Researcher: What surface does the binder cover on this target, a sigma-70 family RNA polymerase sigma factor from Weissella?

Modeller: A mostly helical patch, with exposed hydrophobic side chains among charged ones. All structures and binding effects here are computed, and none is measured.

Researcher: The target sequence is: MADKYDRLLSDYYTGLLNKKLQMFEELEISQILRLSRPDEYRDLKRTIDILDNVIAALRPIHKDILRARYGDKLPYAALSVRFNKSETALHNWKNKAKQRMREAGV

The starting design, an 88-residue minibinder, is: MSNAEVVRIIIKSFYKRGIEMFKNTGEAKWLVEVMGDALKRPSEEAKELLRRMIEILDNPNLSPEERQERVFKLLRELLEVVEKEEAQ

Computed backbone of the complex, before any changes:
Amino acid sequence: MADKYDRLLSDYYTGLLNKKLQMFEELEISQILRLSRPDEYRDLKRTIDILDNVIAALRPIHKDILRARYGDKLPYAALSVRFNKSETALHNWKNKAKQRMREAGV
Amino acid sequence: MSNAEVVRIIIKSFYKRGIEMFKNTGEAKWLVEVMGDALKRPSEEAKELLRRMIEILDNPNLSPEERQERVFKLLRELLEVVEKEEAQ
């Protein structure tokens, strides 16, 4: 079951968060966005900054695992083979990233 | 800003982004949600059109071209609905 952090990591690695940010800078559509979602530009920039920092602090192997899971959408069986780790170990690493996100305020 | 102006701007944004937005539909779904949040007192008819747009974008059995065609049809219908409601 996908939780908030699964969706947020997916949106981060697929580029959706940055695409949303770019629309707040575009003529006409930004007008609608500022009216209907007045806090979202600030919240989006804050969220991206937090995610950049959390991910930058991870070991290289953990960065690779997250990109493969959330960017490339690989199932855990494939991640287990690629990274030579049990699915349990992969879930443990994922949960550590989620905990850091939670502690950072996302 | 009138509801019709909101819908026209969203239609333009869909045109600018083209077929790519219908291949991976997260951006398109977000734009539909933004439009829905921006509409003032939308009628039940307008709300139903918004729901149908999301259903089309979430349908794994449709090609990007089918999604594009059907979403644009619904966007034009929504524009007609909001324009008619403003004229009253």

How do they meet?

Modeller: The binder's N-terminus and helix 1 lie against target E28, I29, Q31 and I32, reaching on to M23 and E26. Helix 3 covers target K19, K20, M23, F24, L33, R37 and E40. Each variant edits the binder and is compared with the parent, the best design so far.

Researcher: What does I9->F do in helix 1?

Modeller: Predicted affinity decreases sharply. I9 rests against target E28, I29 and I32, whereas with phenylalanine the binder has no reliable placement. The rigid ring may not fit the space that isoleucine fills.

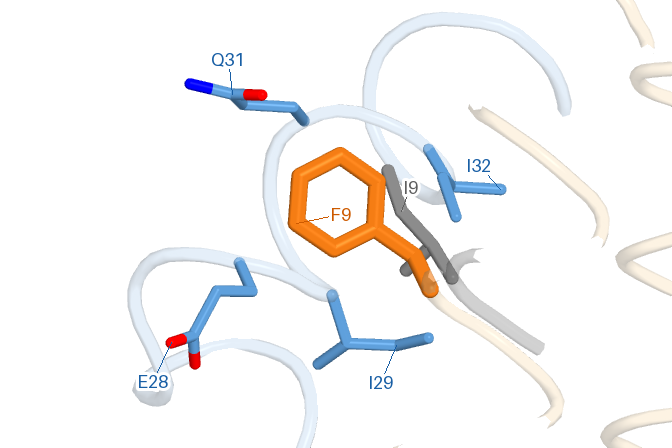
I9->F near target E28, I29, Q31 and I32, with the old side chain gray, the new one orange and target residues blue. Only one of the repeated predictions is pictured each time, with dashes for its possible hydrogen bonds; a bond that most other predictions lack is treated as absent in the text.

Researcher: And I9->Y?

Modeller: It is predicted to bind far worse. Again a well-defined complex gives way to an uncertain one, suggesting that the site tolerates aromatic bulk poorly, with or without a hydroxyl.

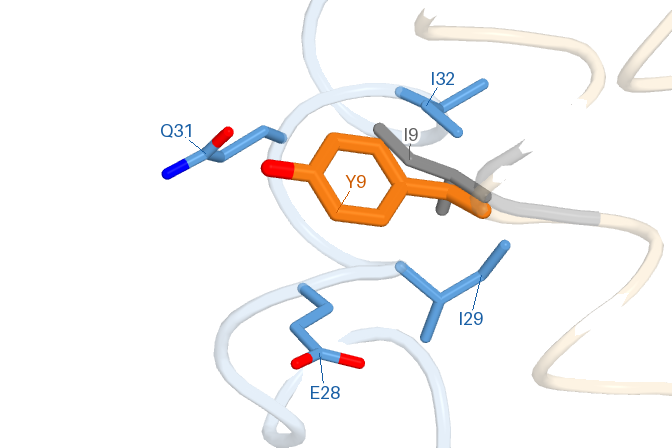
I9->Y near target E28, I29, Q31 and I32.

Researcher: What about S13->A, one turn along?

Modeller: That is a predicted gain, and the variant becomes the parent. Neither residue touches the target consistently, so contacts don't explain it. Alanine favors helices more than serine does and may steady helix 1.

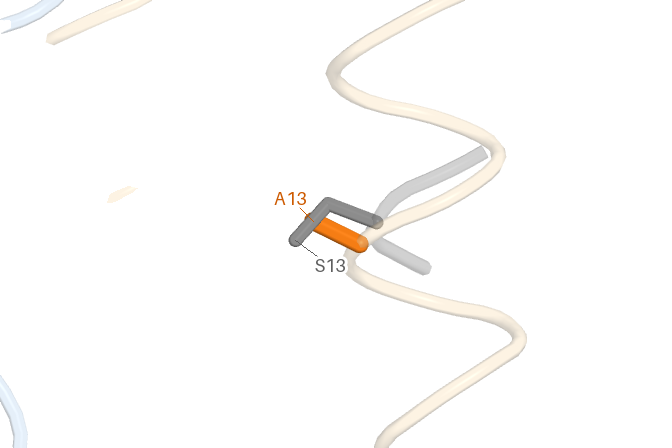
S13->A, with no target residue close enough to draw.

Researcher: How does K16->Q fare?

Modeller: The modelled interface deteriorates. In this parent, K16 forms a salt bridge with target E26. Neutral glutamine keeps no lasting contact, so the missing charge pair is the likely cause.

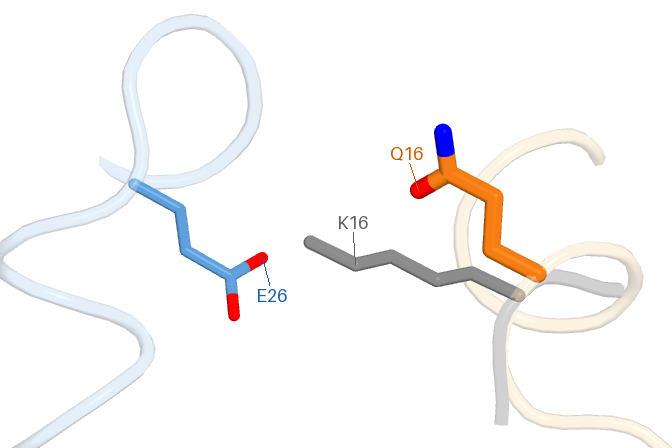
K16->Q near target E26.

Researcher: What happens with E27->N in helix 3?

Modeller: The score is essentially unchanged, so the parent stays. E27 lies against target L16, K19 and M23. The shorter asparagine keeps only L16 but hydrogen-bonds to its backbone, and binder N24 also reaches L16. These additions may offset the lost packing.

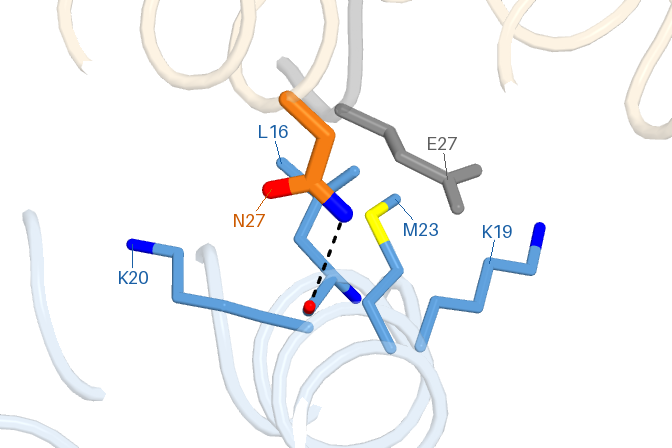
E27->N near target L16, K19, K20 and M23.

Researcher: And M1->L, at the N-terminus?

Modeller: Predicted affinity holds about level, and the edit is not kept. Methionine touches target Q31 and I32, while leucine touches only Q31. This terminal contact with I32 seems to matter little.

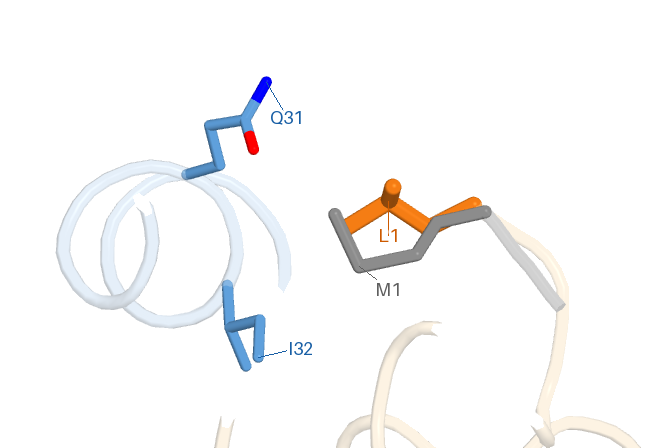
M1->L near target Q31 and I32.

Researcher: What does K16->Y give?

Modeller: A large predicted loss. Like glutamine, tyrosine gives up the salt bridge to target E26 and finds no stable substitute. The contacts don't show why it fares worse than glutamine, though its bulk may contribute.

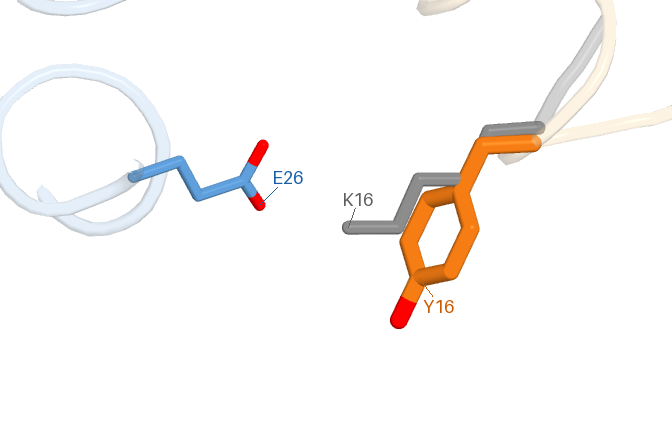
K16->Y near target E26.

Researcher: How about R17->L, next door?

Modeller: This variant is far inferior by the score. Arginine both leans on target M23 and pairs with target E26. Leucine preserves the M23 contact but cannot form a salt bridge, suggesting that hydrophobic packing alone is not enough here.

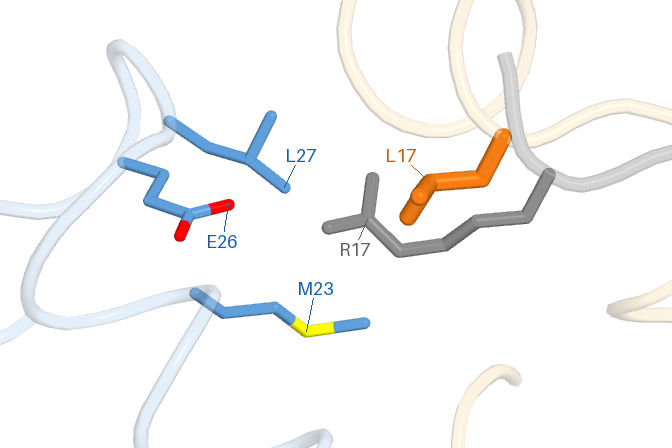
R17->L near target M23, E26 and L27.

Researcher: What comes of G26->I in helix 3?

Modeller: The modelled interface deteriorates greatly. Glycine only grazes target L16. Isoleucine makes fuller contact with it, but binder M1 loses target I32. Since the M1 edit lost that contact harmlessly, a likelier explanation is that the branched side chain strains the start of helix 3 or shifts the binder.

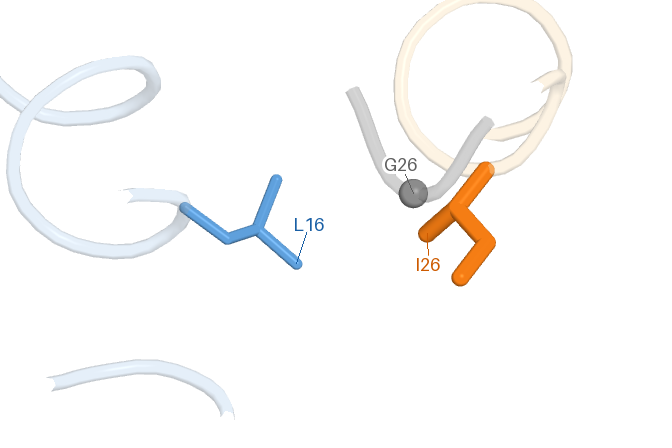
G26->I near target L16.

Researcher: And I9->T?

Modeller: Predicted affinity decreases. Threonine keeps the same partners, target E28, I29 and I32, but is smaller and more polar, so it probably covers the two isoleucines less well. Together with the aromatic variants, this points to a need for a medium-sized aliphatic side chain.

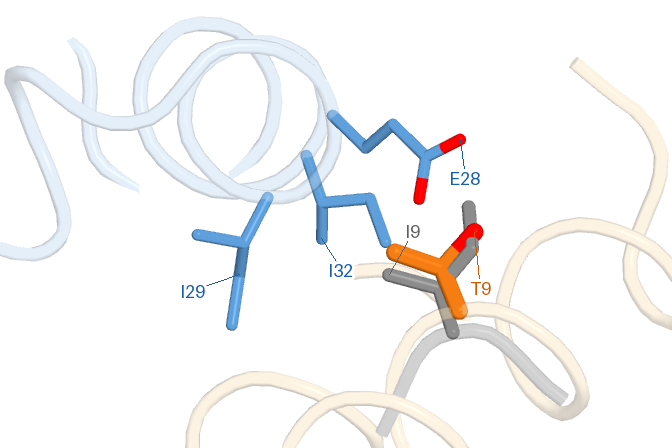
I9->T near target E28, I29 and I32.

Researcher: What does L75->Q do in helix 5?

Modeller: The variant is superior by the score and takes over as the parent, retaining A13. Neither leucine nor glutamine has a persistent target contact. Any benefit is presumably indirect, perhaps through the binder's own fold.

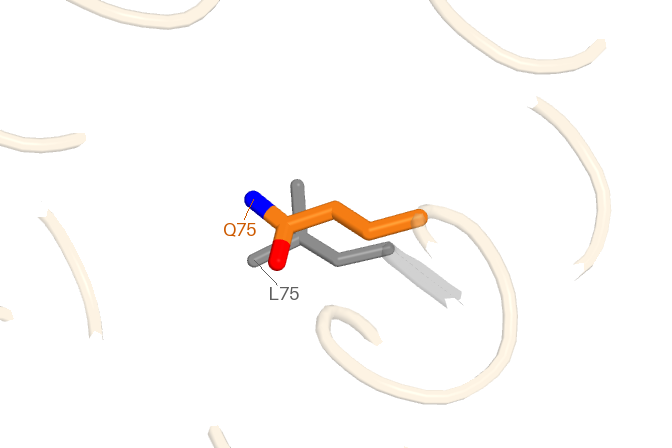
L75->Q, with no target residue close enough to draw.

Researcher: How does V6->T in helix 1 compare?

Modeller: Predicted affinity increases, and T6 joins A13 and Q75 in the parent. Both valine and threonine sit against target I32, so the contacts leave the gain unexplained. Threonine has a similar shape, and its hydroxyl may suit a partly exposed position.

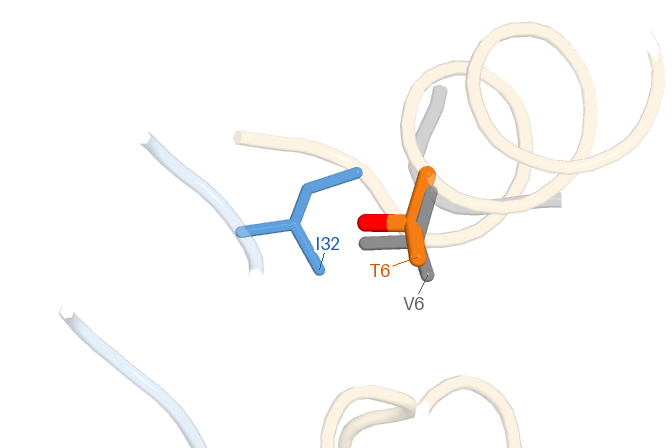
V6->T near target I32.

Researcher: What about R17->Q?

Modeller: It is predicted to bind much worse. Glutamine loses both target M23 and the salt bridge to target E26, and merely brushes target K19. Binder I10 gains contact with target I29, and binder E27 pairs with K19, but these evidently don't compensate. Both replacements for R17 remove the positive charge, which suggests that the E26 pairing is central.

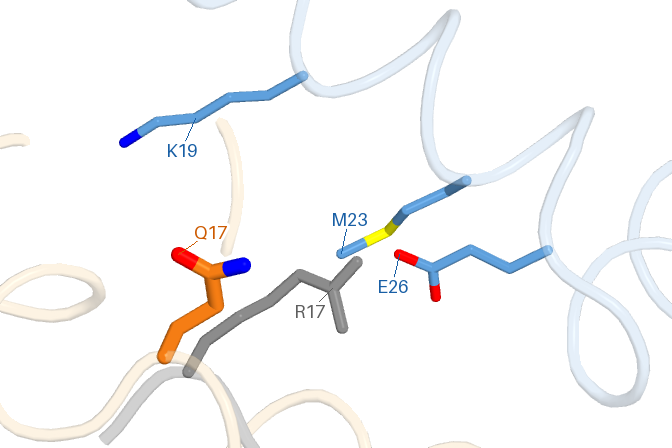
R17->Q near target K19, M23 and E26.

Researcher: And N24->D, in a loop?

Modeller: There is no appreciable predicted change, and the parent stands. Asparagine has no regular partner on the target, and aspartate only skims target T14. The position seems too peripheral for the added charge to count.

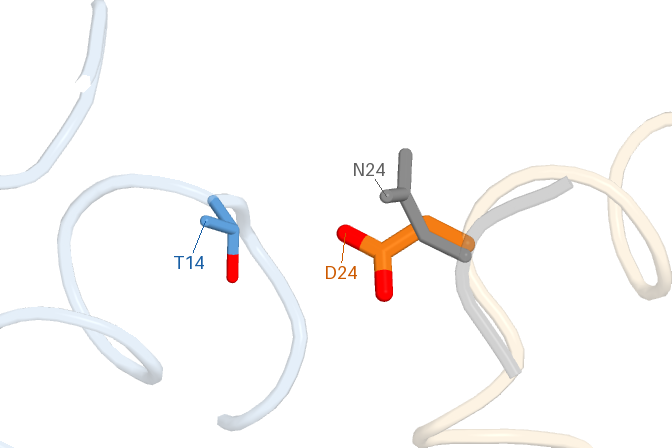
N24->D near target T14.

Researcher: How does E27->V turn out?

Modeller: It is inferior by the score. In this parent, E27 touches target K19 and M23. Valine keeps both and adds target L16, while binder V34 picks up target R37, so lost packing is not the explanation. Neutral asparagine was tolerated, which argues against charge alone. Valine may instead be too nonpolar here, or its branching may suit the helix poorly.

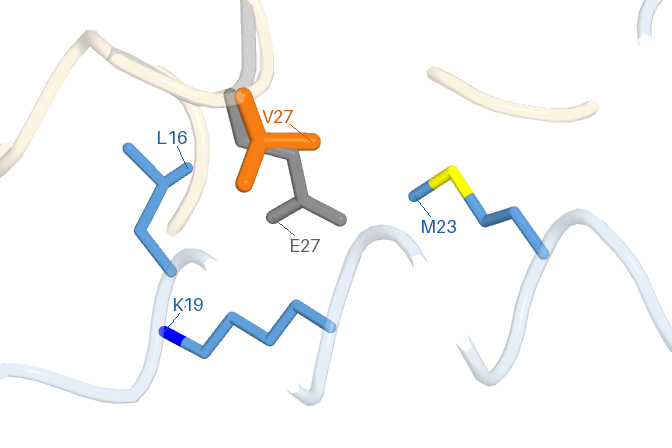
E27->V near target L16, K19 and M23.

Researcher: What is the effect of D37->G in helix 3?

Modeller: A predicted loss. Binder D37 forms a salt bridge with target R37, which glycine cannot do, and glycine may also loosen the helix. Packing appears elsewhere, with binder I10 on target I29, binder K16 on target E26 and binder V34 on target R37, but it apparently falls short of making up the difference.

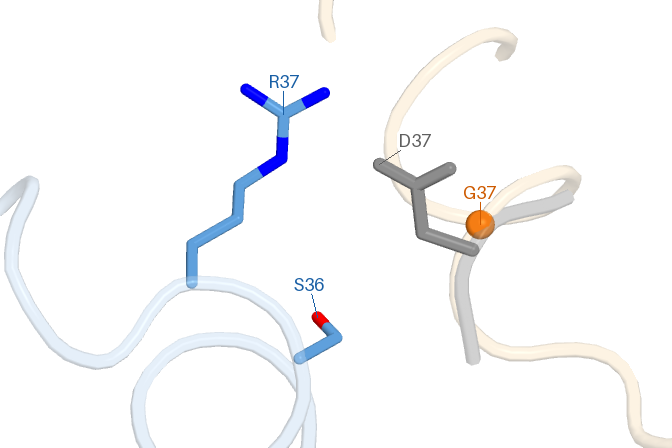
D37->G near target S36 and R37.

Researcher: And A13->L?

Modeller: Predicted affinity falls steeply. Alanine is only just within reach of target I29, while leucine presses against it. Although binder V34 gains target R37, three helix 1 contacts disappear: I10 with target I32, the K16 salt bridge with target E26, and R17 with target M23. Leucine probably props the helix away from the surface. With alanine also ahead of serine, the position seems to suit a small, helix-favoring residue.

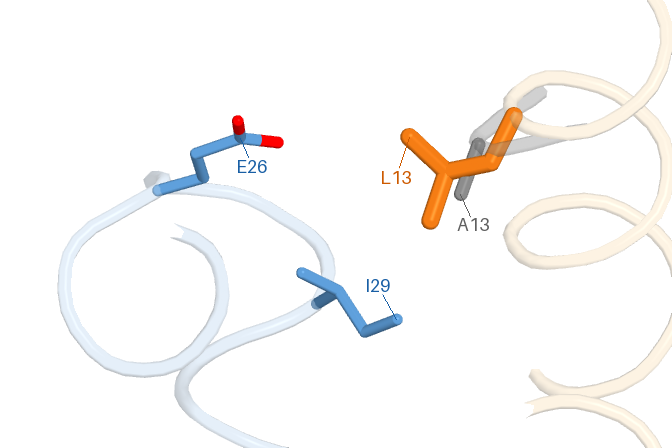
A13->L near target E26 and I29.

Researcher: Which design is best overall?

Modeller: The one carrying S13->A, L75->Q and V6->T. It is predicted to bind far better than the starting design, and its interface is modelled with confidence. Its sequence is: MSNAETVRIIIKAFYKRGIEMFKNTGEAKWLVEVMGDALKRPSEEAKELLRRMIEILDNPNLSPEERQERVFKLQRELLEVVEKEEAQ

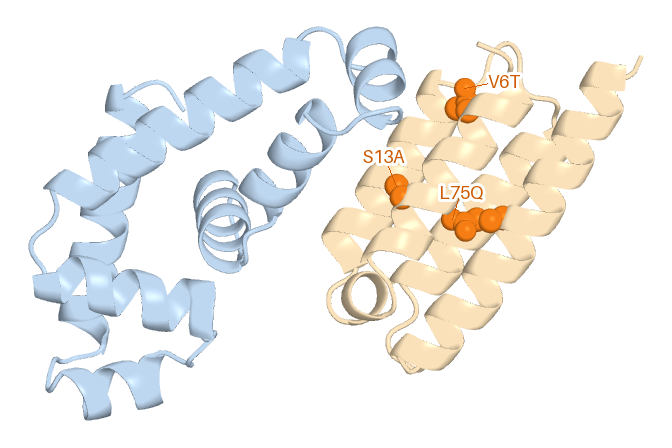
The whole final complex, with the target pale blue, the binder pale orange and the side chains that differ from the start as orange spheres.

Researcher: What does this target want from a binder?

Modeller: The predictions favor close hydrophobic packing flanked by complementary charges. On helix 1, they favor isoleucine at position 9 against target I29 and I32, threonine over valine at 6, and alanine at 13. Positive K16 and R17 pair with target E26, and on helix 3, negative D37 pairs with target R37. Position 26 does better as glycine than isoleucine, and 27 as polar glutamate or asparagine than valine. Away from the interface, glutamine is preferred to leucine at 75.

Other binder contacts are present in the model but untested by edits. W30 spans target K20, M23, F24, L33 and E40, and hydrogen-bonds to E40. I10, L31 and V34 cover target I32, M23 and L33 respectively, and K12 pairs with target E28.

The predictions disfavor aromatic or smaller polar residues at 9, added bulk at 13 or 26, and removing the charge at 16, 17 or 37. Extra contacts alone are a poor guide, since several variants add them and are still predicted to bind worse.